# A minibinder for a Hoyosella mRNA interferase

The starting design is an 89-residue minibinder that lays its strands and neighboring loops against an mRNA interferase from Hoyosella. All structures and outcomes here come from computation and may not reflect real binding.

Target sequence: MDFSTPGGAKDLTRSAIIVSNDRANRAAERLERGLVTVVPISGDVRRFDSFHVLIPAGDAGFPRDFKAHCDQVRSISVTRVGERTGTVPKRVLSEIERALRVHLDL

Starting binder: MEEEKKYAVAIARIVLEEYGEDRGDPKNYVIDAEVLPWKHPITGEEQFWIDINIYPRSDLDEPVEFPLGPIKKEDLDELVEKAKKRGPQ

Predicted starting complex, target first:
Amino acid sequence: MDFSTPGGAKDLTRSAIIVSNDRANRAAERLERGLVTVVPISGDVRRFDSFHVLIPAGDAGFPRDFKAHCDQVRSISVTRVGERTGTVPKRVLSEIERALRVHLDL
Amino acid sequence: MEEEKKYAVAIARIVLEEYGEDRGDPKNYVIDAEVLPWKHPITGEEQFWIDINIYPRSDLDEPVEFPLGPIKKEDLDELVEKAKKRGPQ
């Protein structure tokens, strides 16, 4: 499962972590149509609920610590995805999975 | 960096107006923004992030977040010039 990153230069898009599976992501990218599923991130790390995950700057190559908002998980058109700039480590991915399960009651 | 920092919120407003989703009446939220230098960990290129934090007035502790980054110096300079034409904030 790949996690990515701010959108393309032309459309200045939001930074997010791609959480949909690799097969679905590659199919959408190859066809240049369809959806990917993302979790938005933010720089305000003062408060955490059960559906939030801290992403330390050193783990993902970000300029600061970010917070993943797993309660705001959403689908976006693959055409709105810019170049990927990094991948979150497995421990962060596991925390995102936990937070998604909490939010979605799975 | 001083000029980019001065116009950070104005830049965020431009980004949100051009690329953001509908957030309702602008008077119902507060924007805080910061321009952050960033060095690409693979290519070594010096770039920037814009950390945008948007708070509904009903909850100033829980932002809806849309950091813009990474962006190249030339793209940031273009946003700064647009912000200057509008004025600070």

The binder's third strand hydrogen-bonds to target Ser15, while binder Leu36, Trp38 and Trp49 gather around target Pro63. An acidic binder loop faces target Arg46 and Arg47. Each design is compared with the parent, the best design so far, and its changes carry forward only if it ranks higher.

## The strands and the acidic loop

Problem: What do Asp51Asn, in the binder's second strand, and Asp61Arg, in the acidic loop, do together?

Solution: The design ranks far lower. Asp51 hydrogen-bonds to the backbone of target Gly43 and pairs with target Arg64, while Asp61 pairs with target Arg46. After the changes, no reliable binding arrangement emerges. Removing one negative charge and reversing another beside arginines is a plausible cause, though their shares are unknown.

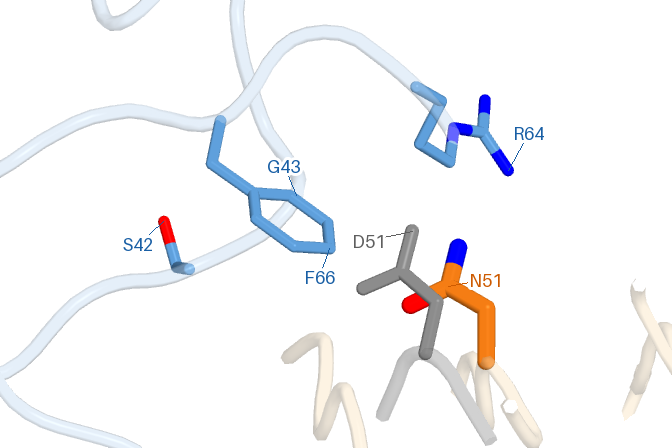
Asp51Asn near target Gly43 and Arg64, with the old side chain gray, the new one orange and target residues blue. In every panel, a dashed line is a polar contact in that particular model; the description keeps to bonds found in a majority of the models.

Problem: How does the binder fare with Leu36Met in its first strand and Glu62Val in the acidic loop?

Solution: Predicted affinity falls. Methionine rests against target Pro63 and Arg64, as leucine does. Valine, however, gives up glutamate's salt bridges to target Arg47 and Lys67 and hydrogen bonds to target His52 and His69. That loss is the likelier cause, but neither change is tested alone.

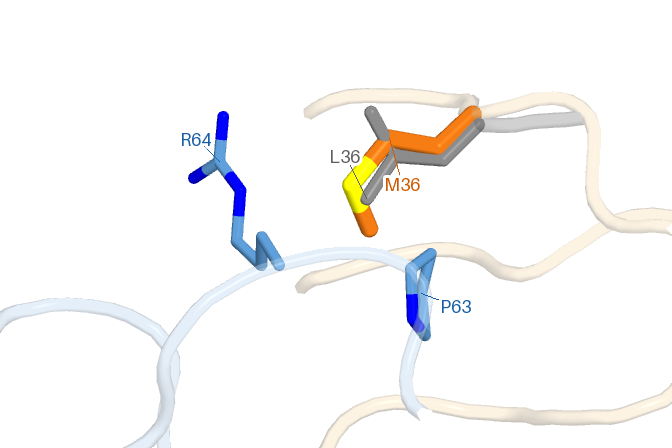
Leu36Met beside target Pro63 and Arg64.

Problem: What happens with Glu65Pro and Pro67Leu in the third strand?

Solution: The pair is predicted to improve binding, and this design becomes the parent. Glu65 only grazes the target, whereas Pro65 nestles against target Pro40, Ser42, His69 and Gln72, and its backbone hydrogen-bonds to target Arg14. Leu67 keeps the backbone pairing with target Ser15 and the packing against target Ile41 and Phe66. Fuller nonpolar packing may explain the gain, which belongs to the pair.

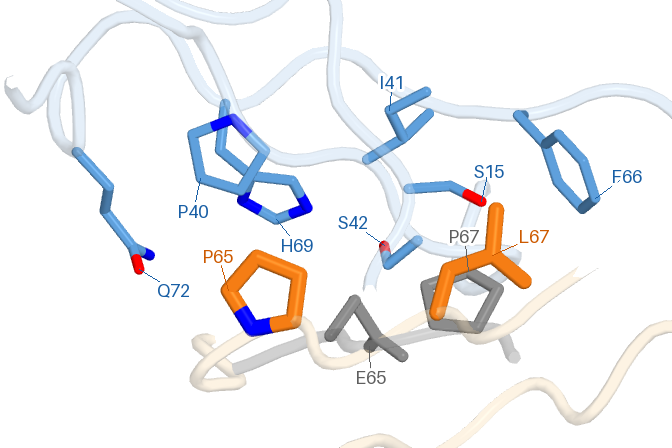
Glu65Pro and Pro67Leu among target Ser15, Pro40, Ile41, Ser42, Phe66, His69 and Gln72.

## The first helix and third strand

Problem: Does Tyr19Phe, in the first helix, alter the prediction?

Solution: Predicted affinity is about level, so the parent stays. Phenylalanine loses tyrosine's hydrogen bonds to the backbone of target Leu12 and Arg14, but still lies against both and adds target Thr13. The ring seems to matter more than its hydroxyl.

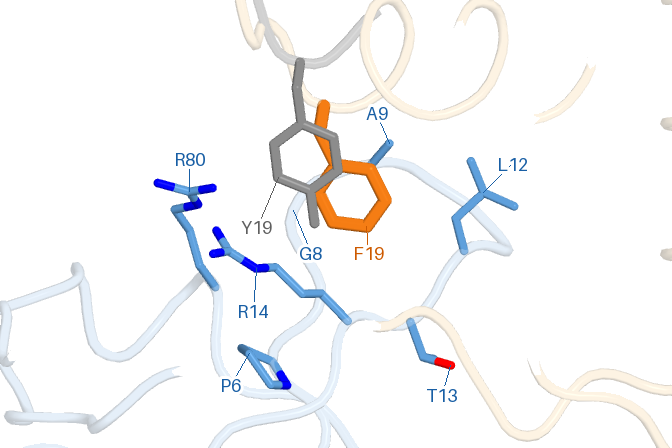
Tyr19Phe near target Leu12, Thr13 and Arg14.

Problem: What comes of Leu67Trp in the third strand?

Solution: It gives a much poorer predicted binder. Tryptophan keeps leucine's contacts with target Ser15, Ile41 and Phe66 and also reaches target Pro63, but binder Leu36 loses touch with target Phe66. The large ring may crowd its neighbors, although the contacts alone hardly explain so steep a fall.

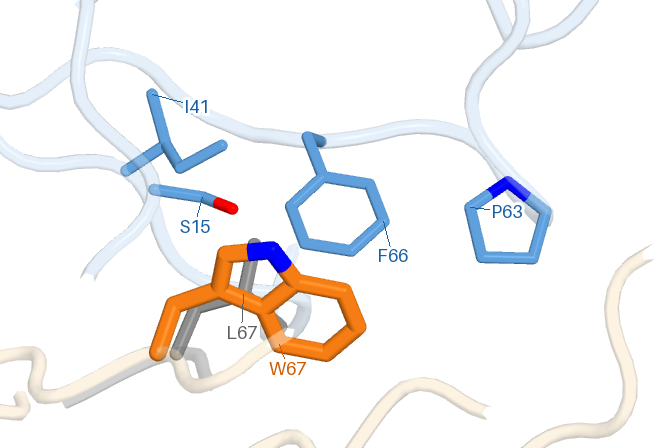
Leu67Trp with target Ser15, Ile41, Pro63 and Phe66.

## The second strand and the loop beyond it

Problem: How does Asp51Thr, in the second strand, compare with the parent?

Solution: Predicted affinity falls sharply. Threonine merely brushes target Gly43, losing aspartate's hydrogen bond there and its salt bridge to target Arg64. The binder shifts, and its hydrogen bonds to target Asp44 and Arg46 disappear. Aspartate probably helps fix its position, which also fits the design containing Asp51Asn.

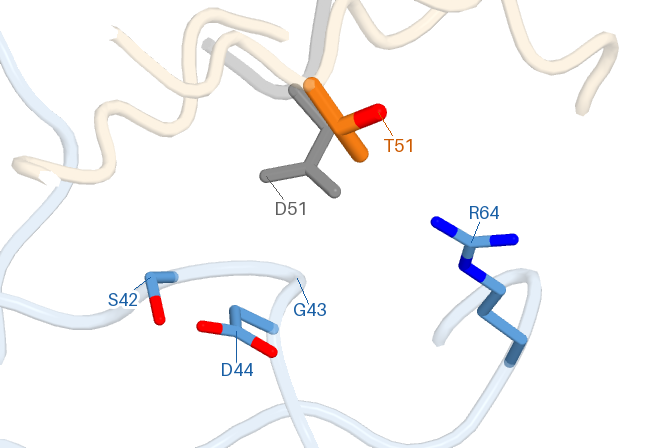
Asp51Thr near target Gly43, Asp44 and Arg64.

Problem: What is the effect of Leu60Met in the acidic loop?

Solution: The design ranks lower. Leu60 hydrogen-bonds to target Arg46 through its backbone, while Met60 scarcely reaches that residue, and binder Asp61 loses its salt bridge to it. Since methionine has the same backbone, the side chain may act by shaping the loop.

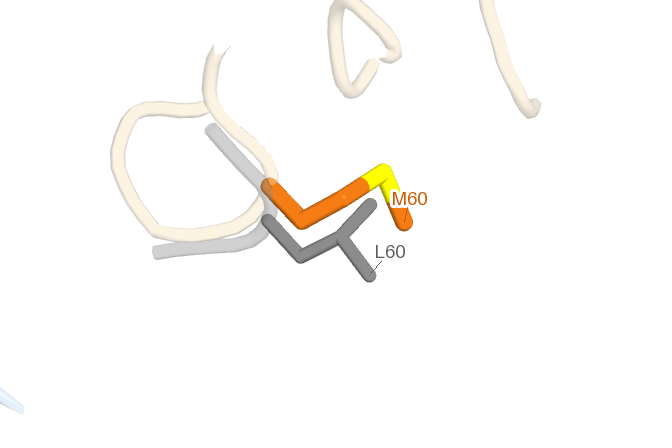
Leu60Met, with no target residue near enough to be drawn.

Problem: And Val64Gly, where the loop joins the third strand?

Solution: This change is predicted to impair binding greatly. Valine makes only glancing contact with target Arg14 and Gln72, and glycine makes none that lasts. Yet binder Leu60 and Asp61 both release target Arg46. Valine favors strands and glycine is flexible, so valine probably braces this segment.

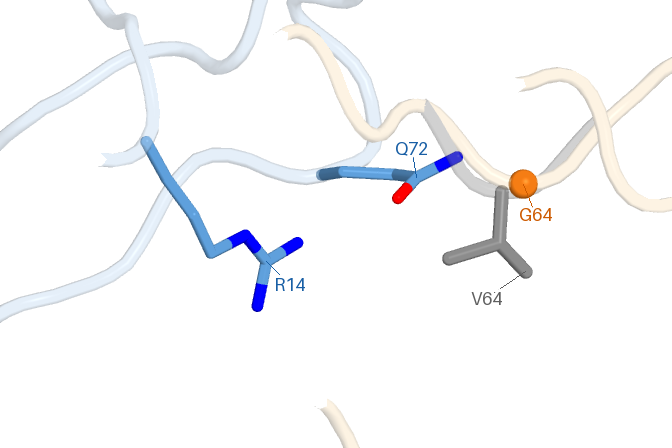
Val64Gly near target Arg14 and Gln72.

Problem: How do Pro65Ala and Leu67Asp fare in the third strand?

Solution: Together they rank far lower. Ala65 keeps much of proline's packing, its backbone bonding to target Gln72 instead of Arg14. Asp67 still pairs with the backbone of target Ser15 but loses leucine's contact with target Phe66. A charge beside nonpolar target Ile41 is likely costly, though alanine may contribute too.

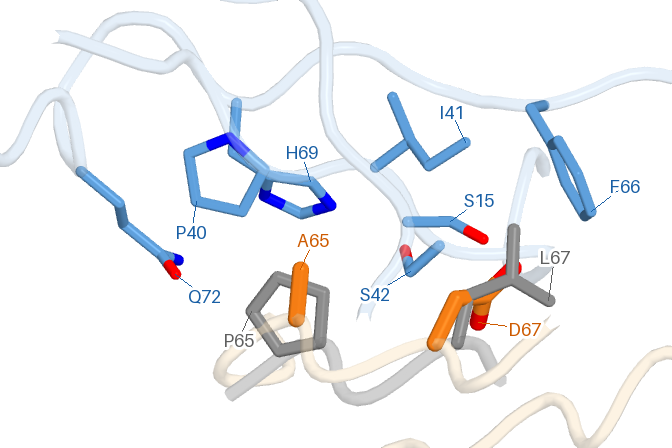
Pro65Ala and Leu67Asp among target Ser15, Pro40, Ile41, Phe66 and Gln72.

Problem: What follows from Tyr55Gln in the second strand and Pro63Arg in the loop?

Solution: The result is a much poorer predicted binder. Gln55 loses tyrosine's hydrogen bond and packing with target Asp44. Arg63 forms a salt bridge to that aspartate, but sits near positive target Arg46 and gives up proline's contacts with target His69 and Gln72. The new bridge apparently cannot offset the combined losses.

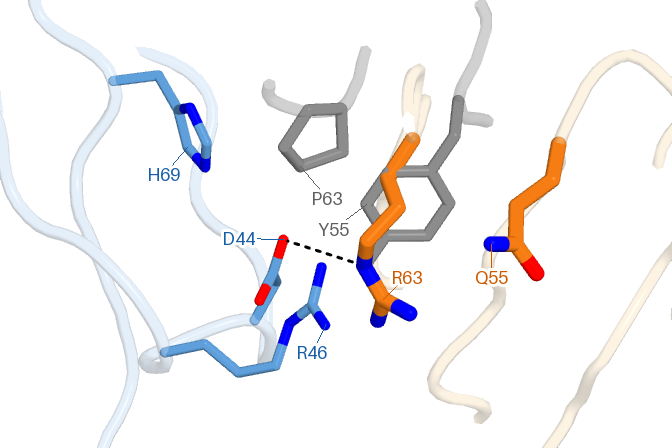
Tyr55Gln and Pro63Arg around target Asp44, Arg46 and His69.

Problem: Does Asp61Glu, in the same loop, make a difference?

Solution: The ranking is essentially unchanged, and the parent stays. Aspartate pairs with target Arg46 and Arg47, the longer glutamate only with Arg47. Keeping a negative charge here may matter more than its exact reach.

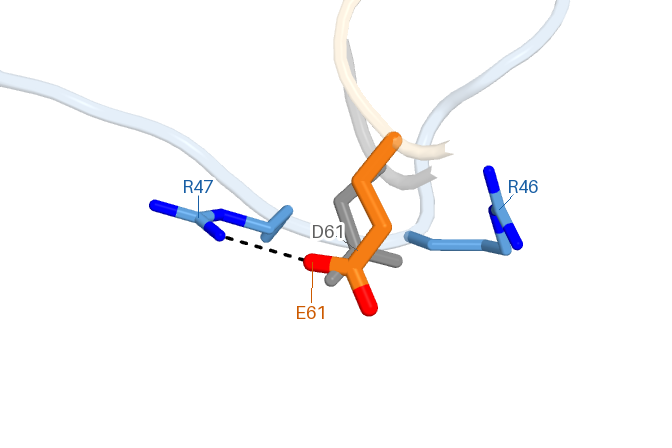
Asp61Glu facing target Arg46 and Arg47.

Problem: What about Tyr19Lys in the first helix with Glu62Tyr in the loop?

Solution: The design ranks far lower. In the parent, Tyr19 lies against target Leu12 and Arg14, while Glu62 sits near like-charged target Asp49. With both changes, the binder finds no dependable placement. Lysine may be repelled by target Arg14, or tyrosine may be too bulky at 62, and this design cannot separate the two.

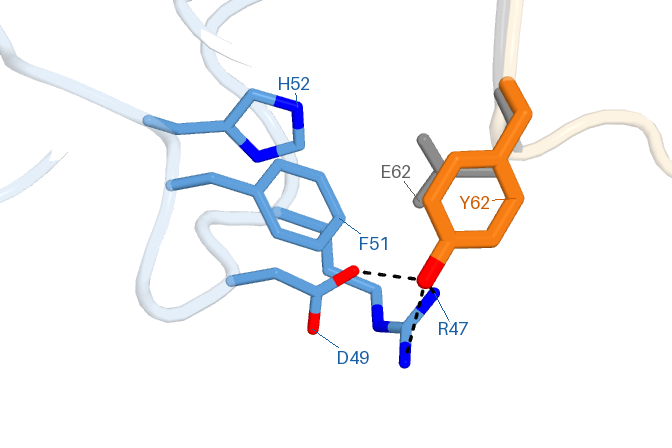
Glu62Tyr near target Arg47, Asp49, Phe51 and His52.

## Around the target's Leu12 to Ser15 stretch

Problem: What does Gly69His do, just past the binder's third strand?

Solution: Predicted affinity rises, making this the new parent. Glycine offers only backbone hydrogen bonds, to target Thr5, Thr13 and Ser15. Histidine keeps the backbone pairing with target Thr13, packs against target Thr13 and Arg14, and hydrogen-bonds to target Ser15. Its polar ring appears to fill space that glycine leaves empty.

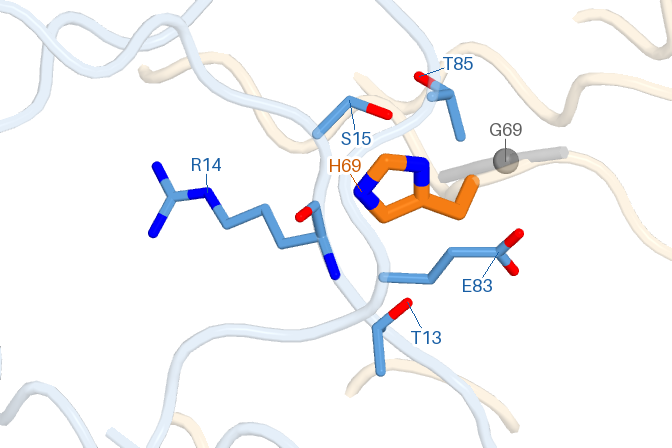
Gly69His beside target Thr13, Arg14 and Ser15.

Problem: How does Asp75Met, in the second helix, turn out?

Solution: It ranks higher and is carried forward. Neither residue touches the target consistently, so contacts do not explain the gain. Methionine's greater liking for helices is one possibility.

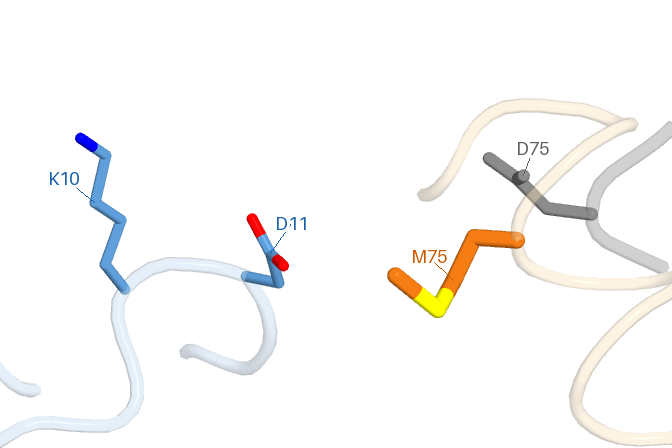
Asp75Met with target Lys10 and Asp11.

Problem: What happens with Leu68Val in the third strand?

Solution: The change is predicted to impair binding. Leucine packs against target Leu12, which the shorter valine only skims, and binder Tyr19 loses contacts with target Thr13, Arg14 and Arg80. Leucine's length may help seat this whole patch.

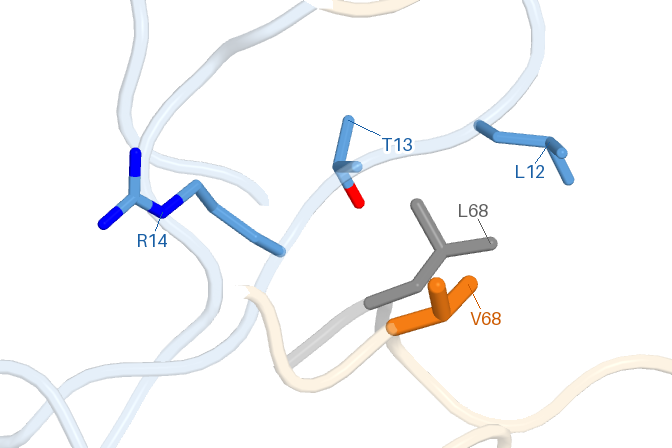
Leu68Val near target Leu12, Thr13 and Arg14.

Problem: How does Leu68Val fare when combined with His69Gly?

Solution: This design also ranks below the parent. Valine does pack against target Leu12 here, but binder Tyr19 again loses target Arg80. Glycine keeps the backbone pairing with target Thr13 while giving up histidine's packing against target Thr13, Arg14, Gly82 and Glu83. The result fits the separate comparisons favoring leucine and histidine.

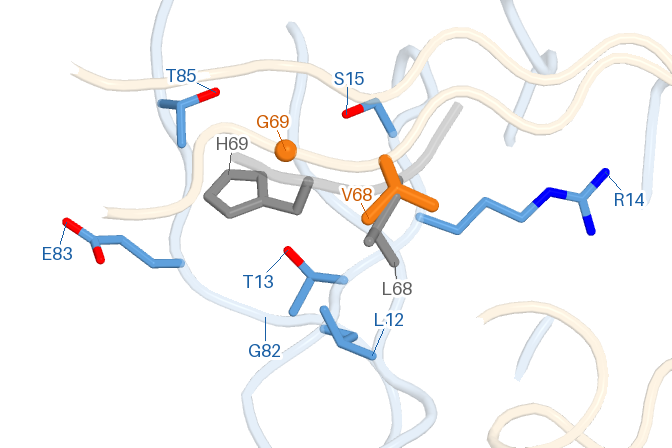
Leu68Val and His69Gly near target Leu12, Thr13, Arg14, Gly82 and Glu83.

Problem: What does Glu21Asp do in the loop after the first helix?

Solution: Predicted affinity falls. Glutamate forms salt bridges with target Arg14 and Arg74, whereas aspartate holds neither, and binder Tyr19 loses target Arg80. The charge is the same, so the shorter side chain probably cannot reach.

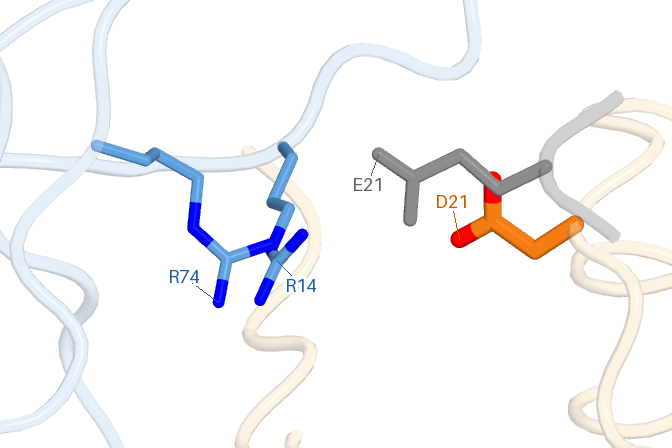
Glu21Asp with target Arg14 and Arg74.

## The whole interface

The best design carries Glu65Pro, Pro67Leu, Gly69His and Asp75Met. It ranks far above the start, and its interface is predicted with confidence.

Final binder: MEEEKKYAVAIARIVLEEYGEDRGDPKNYVIDAEVLPWKHPITGEEQFWIDINIYPRSDLDEPVPFLLHPIKKEMLDELVEKAKKRGPQ

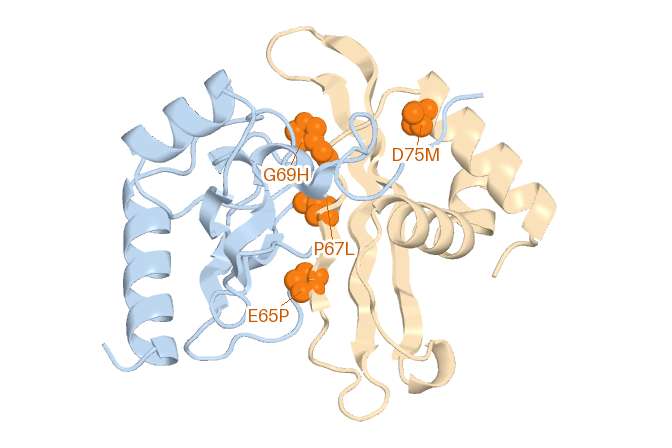
The final complex, with the target pale blue, the binder pale orange and side chains that differ from the start as orange spheres.

The predictions favor a binder strand that pairs with the backbone of target Ser15 and carries moderately sized nonpolar side chains: Pro65 by target Pro40, Leu67 by target Ile41 and Phe66, and Leu68 by target Leu12. Binder His69 extends this surface over target Thr13 and Arg14, with an aromatic ring at binder position 19 nearby.

Around that core, they favor acids of suitable length on the binder: glutamate at 21 for target Arg14 and Arg74, aspartate at 51 by target Gly43, and either acid at 61 for target Arg47. Binder Leu60, Val64 and Met75 are preferred despite little direct packing, and Tyr55 and Pro63 are best kept as a pair by target Asp44.

The predictions argue against tryptophan at binder position 67, glycine at 64 and shorter side chains at 21 or 68. On the less certain evidence of paired changes, they also discourage an acid at 67, removing Glu62, and placing positive charges beside the target's arginines.